# Nanobody variants against a four-helix bundle protein

The target is a four-helix bundle protein, possibly one domain of a larger chain. The binder is a 118-residue nanobody, numbered sequentially along its chain.

Target sequence: MSGVYARNRHLSAQKYFALALEIRAEITKKVTTKQLPKSYRFVFAVPMAETARSLVMNLVKADAFYPNTARNVEERKRFMTLAIADCNQLLQDLQCLKSLNSNISLSWFETLIQNVDDDIKLIKGARSGVKLIGKG

Starting nanobody: QVQLQESGGGLVQAGGSLRLSCAASGTVSKIRFTGWYRQAPGKERELVAGITSKGIINYADSVKSRFTISRDNAKNTVYLQMNSLKPEDTAVYYCAADLGPSPEDEYWGQGTQVTVSS

The two are predicted to dock like this:
Amino acid sequence: MSGVYARNRHLSAQKYFALALEIRAEITKKVTTKQLPKSYRFVFAVPMAETARSLVMNLVKADAFYPNTARNVEERKRFMTLAIADCNQLLQDLQCLKSLNSNISLSWFETLIQNVDDDIKLIKGARSGVKLIGKG
Amino acid sequence: QVQLQESGGGLVQAGGSLRLSCAASGTVSKIRFTGWYRQAPGKERELVAGITSKGIINYADSVKSRFTISRDNAKNTVYLQMNSLKPEDTAVYYCAADLGPSPEDEYWGQGTQVTVSS
């Protein structure tokens, strides 16, 4: 328990998780900004906050599967794939907002889009590196 | 369909240098991003440096100023120049190419070992 718990608690030190937390915080802040029309709240703001939460939760779920069995390796990778899908969904929503709202300054999107794109690359690395641990 | 071949790994003393090469073949015109990742035993595979098709470069904080990524489009090869190597840089280094959002659009090399002795 203690060894497995300590290894599993390293999630908070992983750059891909730290960046996912930042993305969730930034999405939450930005979708409540005055720059978005109030009519966009239910079609963009609420779904995007839910997707950002899902990104973080899928990484938490992946971490619950310590890769000491083949099934756990597969499940860990599967939740990382779902996290990447959440990132891609956020990029699509950000791109859609950019195309629909001529009054939004692109500068406040730029850091967020870059962070989401960066996190995809980091999560792909983590997923690709999941290996069976143990008698291996 | 892309194939990636890494080369240039080896054993080097702390403070030394190595240059890794990632030669790409196949549908290389579709590559959107090429990255160097590394994985030490018992650790997660982490991005070290990457370059986009538009030439935008990223580095991990732990290797900034010491590592330089570059691309030779004529040879379809991406390089990682590693200077001032430290024992903590010891890992298998993997080249990866990203062609799109699907898992089937990402390609990985077999890896090349880099070992830095103190």

The site is mostly helical and centers on target residues Asp118 to Gly129, a stretch rich in lysine and arginine. The nanobody meets it through its framework, Phe33 in CDR1, and Asp98 and Glu106 in CDR3.

All structures and effects on binding are computational predictions, not measurements. Each variant is built on, and compared with, the best design so far, called the template.

## 1. Gly100Leu and Pro103Ile

Gly100Leu with Pro103Ile appears, in the model, to impair binding severely. In the template, these CDR3 residues only graze the target, Gly100 at Lys124 and Pro103 at Thr81 and Arg127. The variant has no reliable placement, so contacts cannot explain the loss.

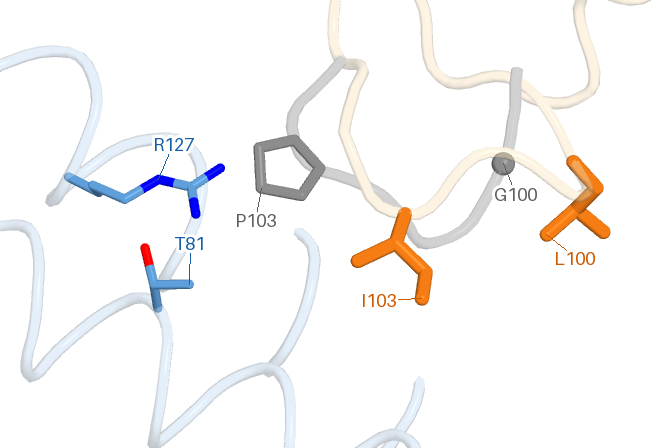
Gly100Leu and Pro103Ile overlaid on the template pose near target Thr81 and Arg127, with old side chains gray, new ones orange and target residues blue. In every panel, a dashed line is a polar contact in that particular model; only those that persist from model to model count as bonds in the text.

## 2. Asp98Glu and Pro103Leu

The Asp98Glu/Pro103Leu variant is predicted to bind far less avidly than the template. Asp98 forms a salt bridge with target Lys124. Glutamate keeps the charge with a longer reach, while leucine removes proline's backbone restraint. No dependable pose emerges to show which matters.

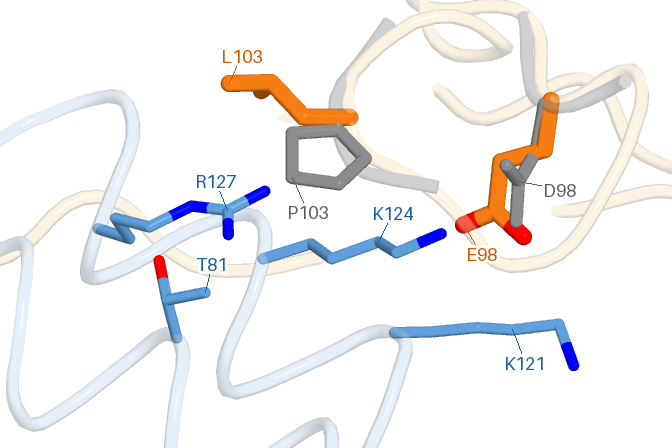
Asp98Glu and Pro103Leu overlaid on the template pose near target Thr81, Lys121, Lys124 and Arg127.

## 3. Asp98Ser, Pro101Ala and Pro103Phe

The computed binding call for Asp98Ser, Pro101Ala and Pro103Phe is a large loss. Serine removes the charge paired with target Lys124, and CDR3 gives up both prolines, including Pro101, which brushes target Asn88 and Lys124. A looser loop may contribute, but the pose is unresolved.

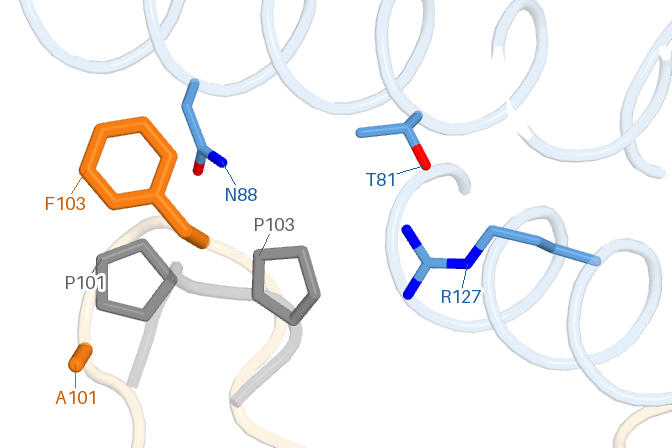
Pro101Ala and Pro103Phe overlaid on the template pose near target Thr81, Asn88 and Arg127.

## 4. Phe33Ile and Asn58Arg

The Phe33Ile/Asn58Arg variant is assessed computationally as binding much less strongly than the template. Phe33 rests against target Lys121, and isoleucine lacks its flat ring. Asn58, in CDR2, only skims target Asp118. With the variant's placement uncertain, neither replacement can be singled out.

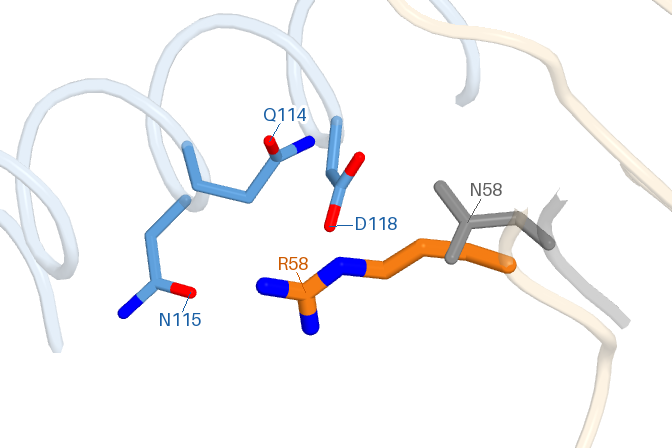
Asn58Arg near target Gln114, Asn115 and Asp118.

## 5. Phe33Lys and Pro103Lys

Under Phe33Lys and Pro103Lys, the interface is expected to become much weaker. Positive charges replace residues beside target Lys121 and Arg127, respectively. Repulsion is plausible, although no trustworthy pose supports that inference.

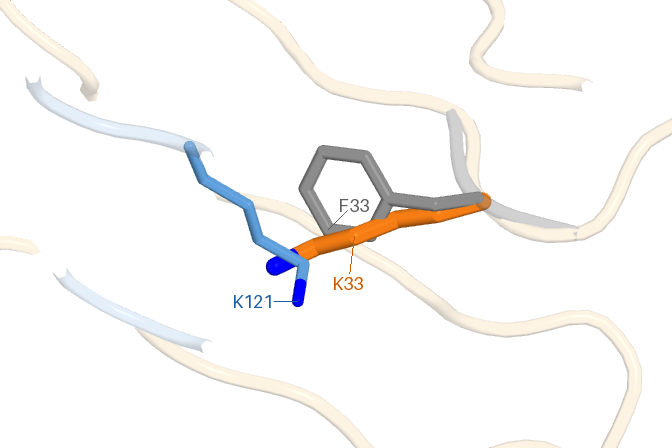
Phe33Lys overlaid on the template pose near target Lys121.

## 6. Asn58Arg and Gly100Leu

Asn58Arg with Gly100Leu appears to improve predicted binding. Where Asn58 hardly reaches target Asp118, Arg58 forms a salt bridge with it, and also lies against and hydrogen-bonds to target Gln114. Leu100 makes no lasting contact, though binder Glu106 gains a salt bridge with target Lys124.

Arginine's length and charge offer the simplest explanation, but an indirect effect of Leu100 remains possible. Both replacements also occur in earlier losing variants, so context evidently matters. This variant becomes the template.

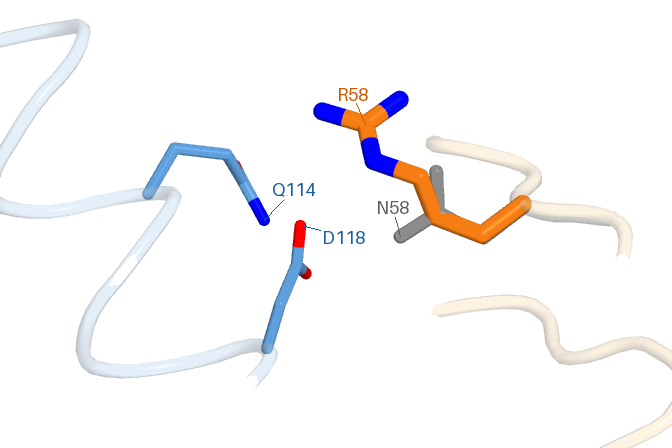
Asn58Arg near target Gln114 and Asp118.

## 7. Ser29Phe, Phe33Ile and Lys54Asn

The Ser29Phe/Phe33Ile/Lys54Asn variant is likely, by the model, to bind far less avidly than the template. Ser29 in CDR1 and Lys54 in CDR2 have no regular target partners. Suspicion therefore falls on losing the Phe33 ring against target Lys121, though the variant cannot be placed reliably.

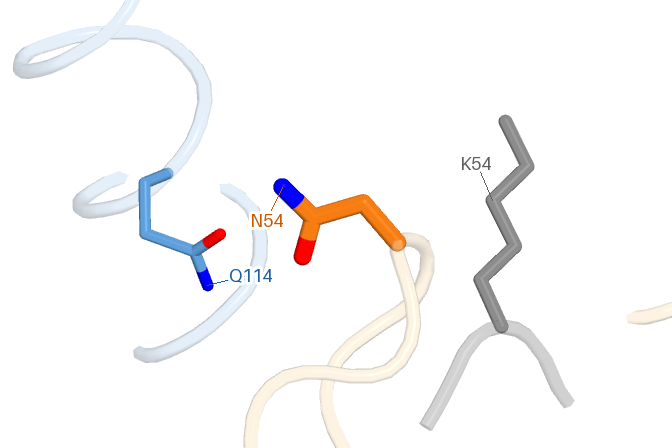
Lys54Asn overlaid on the template pose near target Gln114.

## 8. Phe33Tyr and Pro103Asp

The predicted call for Phe33Tyr with Pro103Asp is a large loss. Tyr33 still leans on target Lys121. Pro103 grazes target Asn88 and Lys124, whereas Asp103 grazes only the lysine, without a salt bridge. Elsewhere, framework Glu44 loses its hydrogen bond and packing with target Tyr16. Retaining an aromatic ring is not enough here, and the local contacts explain little of the drop.

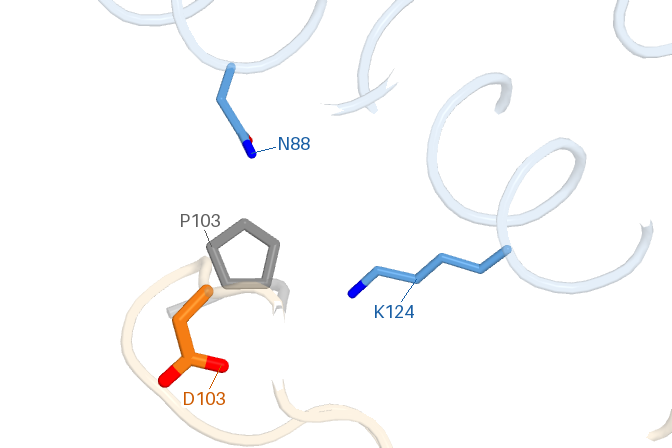
Pro103Asp near target Asn88 and Lys124.

## 9. Phe33Ile and Thr34Val

Binding of the Phe33Ile/Thr34Val variant is computed to be much weaker than the template's. Thr34 has no consistent target contact, and valine is similar in shape. The pose is undetermined, but a further loss with Ile33 suggests that a branched side chain substitutes poorly for the ring against target Lys121.

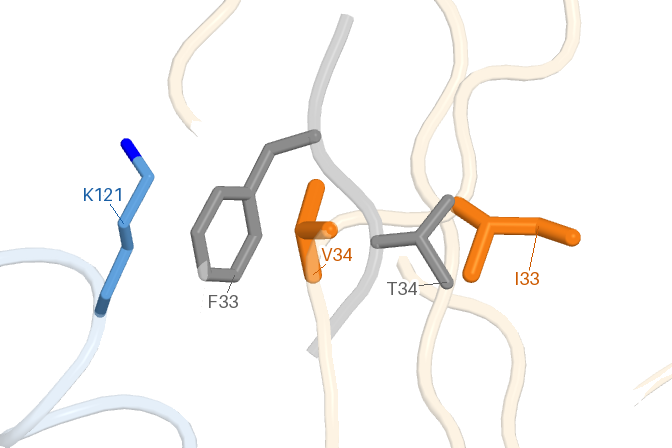
Phe33Ile and Thr34Val overlaid on the template pose near target Lys121.

## 10. Arg58Phe and Glu104Leu

Under Arg58Phe and Glu104Leu, the modelled interface becomes far weaker, with no credible pose. Phenylalanine cannot reproduce arginine's salt bridge to target Asp118 or its hydrogen bond to target Gln114. Glu104, in CDR3, has no stable target partner, making position 58 the likelier cause.

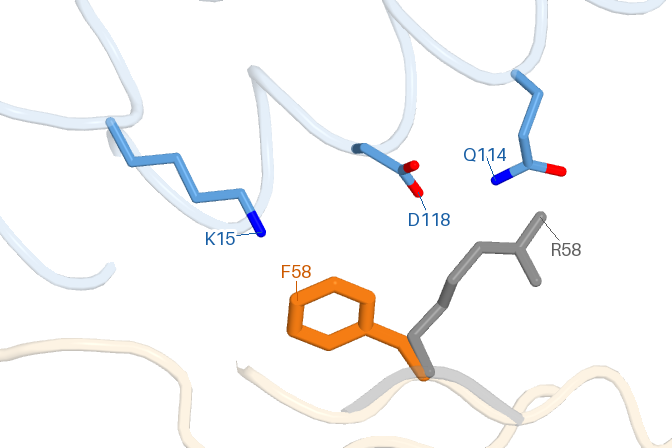
Arg58Phe overlaid on the template pose near target Lys15, Gln114 and Asp118.

## 11. Asp98Glu and Pro103Gly

Asp98Glu with Pro103Gly appears to have essentially no effect on predicted binding. Glu98 keeps aspartate's packing and salt bridge with target Lys124 and adds a bridge to target Lys121. Gly103 loses proline's faint contacts with target Asn88 and Lys124. The effects may cancel, or an exposed salt bridge may simply be worth little. The template is unchanged.

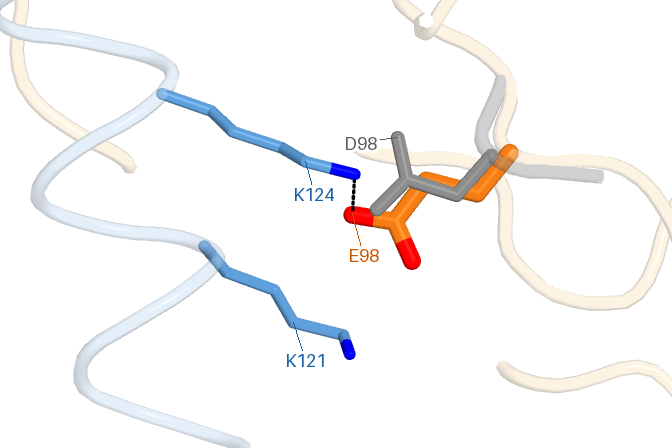
Asp98Glu near target Lys121 and Lys124.

## 12. Asp98Met, Ser102Thr and Pro103Ile

The Asp98Met/Ser102Thr/Pro103Ile variant is predicted to bind more avidly than the template. Met98 gives up the salt bridge and lies against target Lys121 and Lys124, whose long hydrocarbon stems suit a flexible nonpolar partner. Unlike the unengaged Ser102, Thr102 makes a backbone hydrogen bond to target Lys124. Ile103 exchanges proline's glancing contacts for packing against target Thr81 and Ala85 and a backbone hydrogen bond to target Arg127.

In the framework, Glu44 gains contact with target Gln14, and Trp108 a hydrogen bond to target Ser128. CDR3 seems better seated, but the credit is shared, especially as Ile103 also occurs in losing variant 1. All three replacements enter the template.

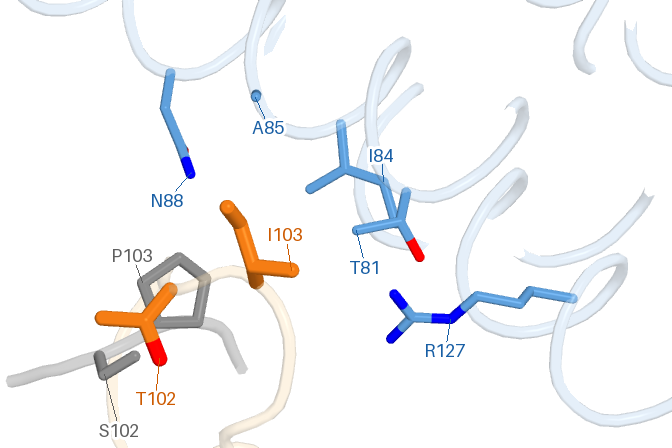
Ser102Thr and Pro103Ile near target Thr81, Ile84, Ala85, Asn88 and Arg127, with the previous binder overlaid on the new pose.

## 13. Phe33Met, Arg58Ser and Met98Phe

The computed call for Phe33Met, Arg58Ser and Met98Phe is a large loss. Serine cannot form the salt bridge to target Asp118, and both side chains resting on target Lys121 change shape. Without a settled pose, these possible causes remain entangled.

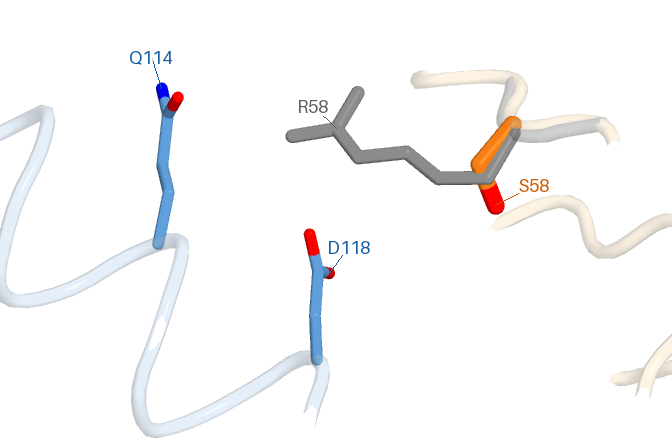
Arg58Ser overlaid on the template pose near target Gln114 and Asp118.

## 14. Phe33Leu and Pro101Gly

The Phe33Leu/Pro101Gly variant is assessed by the model as binding far less strongly than the template. Leucine removes the ring against target Lys121. Pro101 now makes a backbone hydrogen bond to target Asn88, which a flexible glycine might hold less well. The variant's placement is too uncertain to confirm either idea.

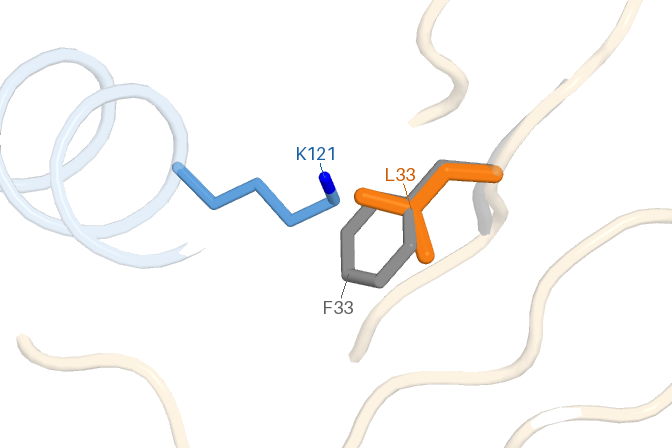
Phe33Leu overlaid on the template pose near target Lys121.

## 15. Phe33Ile, Arg58Pro and Glu106Asp

Under Phe33Ile, Arg58Pro and Glu106Asp, the interface is expected to weaken sharply. The ring against target Lys121 and the charge paired with target Asp118 both disappear. Aspartate may also be too short for Glu106's salt bridges to target Lys124 and Arg127. No reliable pose separates these effects.

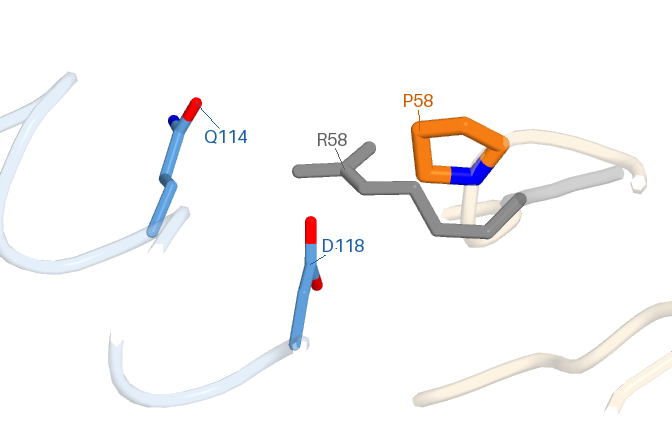
Arg58Pro overlaid on the template pose near target Gln114 and Asp118.

## 16. Arg58His, Pro101His and Thr102Tyr

Arg58His with Pro101His and Thr102Tyr appears to impair predicted binding severely, and the nanobody shifts on the target. His58 loses the salt bridge to target Asp118. His101 merely brushes target Asp117, and the backbone hydrogen bonds from positions 101 and 102 to target Asn88 and Lys124 vanish. Framework Gln39 also loses packing with target Gly129, and Trp108 its hydrogen bond to target Ser128. Bulky rings may crowd the loop, compounding the loss of arginine.

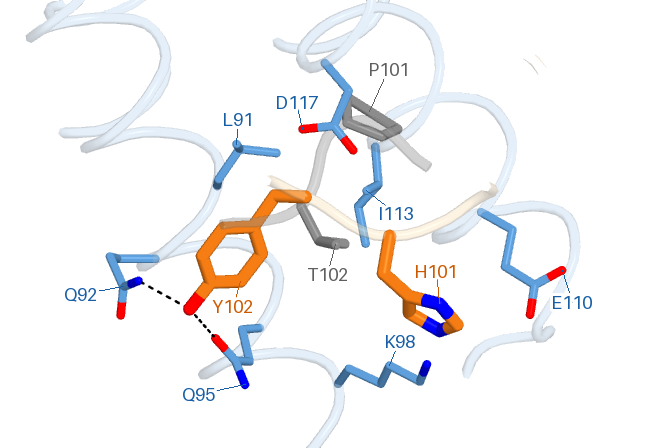
Pro101His and Thr102Tyr near target Leu91, Gln92, Gln95, Lys98, Glu110, Ile113 and Asp117, with the previous binder overlaid on the new pose.

## The final design and what the target wants

Variant 12 is the best overall, carrying Asn58Arg, Asp98Met, Gly100Leu, Ser102Thr and Pro103Ile. It has a confidently modelled interface and is predicted to bind better than the starting nanobody.

Final sequence: QVQLQESGGGLVQAGGSLRLSCAASGTVSKIRFTGWYRQAPGKERELVAGITSKGIIRYADSVKSRFTISRDNAKNTVYLQMNSLKPEDTAVYYCAAMLLPTIEDEYWGQGTQVTVSS

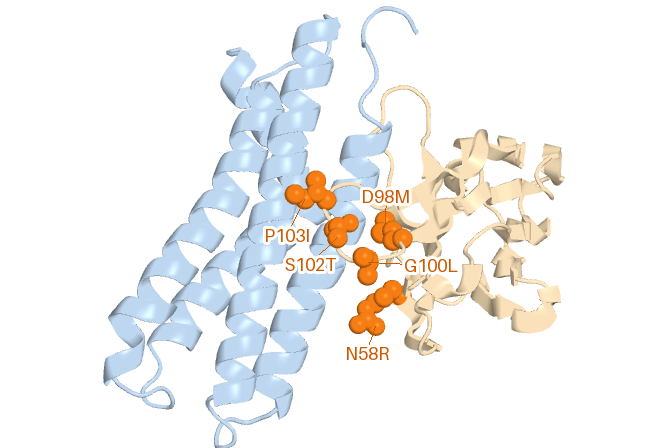
The final complex, with the target pale blue, the binder pale orange and side chains that differ from the start as orange spheres.

The predictions favor keeping the framework contacts, although these positions are never varied. Binder Tyr37, Gln39, Arg45, Leu47 and Trp108 cover the target stretch from Lys121 to Gly129, where glycines allow close approach. Binder Glu44 engages target Gln14, Tyr16 and Arg76.

In the loops, the predictions favor phenylalanine at 33 against target Lys121, a long positive side chain at 58 for target Asp118, and glutamate at 106 for target Lys124 and Arg127. Position 98 need not be acidic, since methionine suits the lysine stems when accompanied by Thr102 and Ile103. With Pro101, those two anchor CDR3 through backbone hydrogen bonds, while nonpolar Ile103 covers target Thr81 and Ala85.

The predictions disfavor replacing Phe33 or Arg58, placing lysines beside the target's basic residues, and putting bulky rings at 101 and 102. Every such variant fares far worse, but each carries several replacements, so these cautions remain inferences.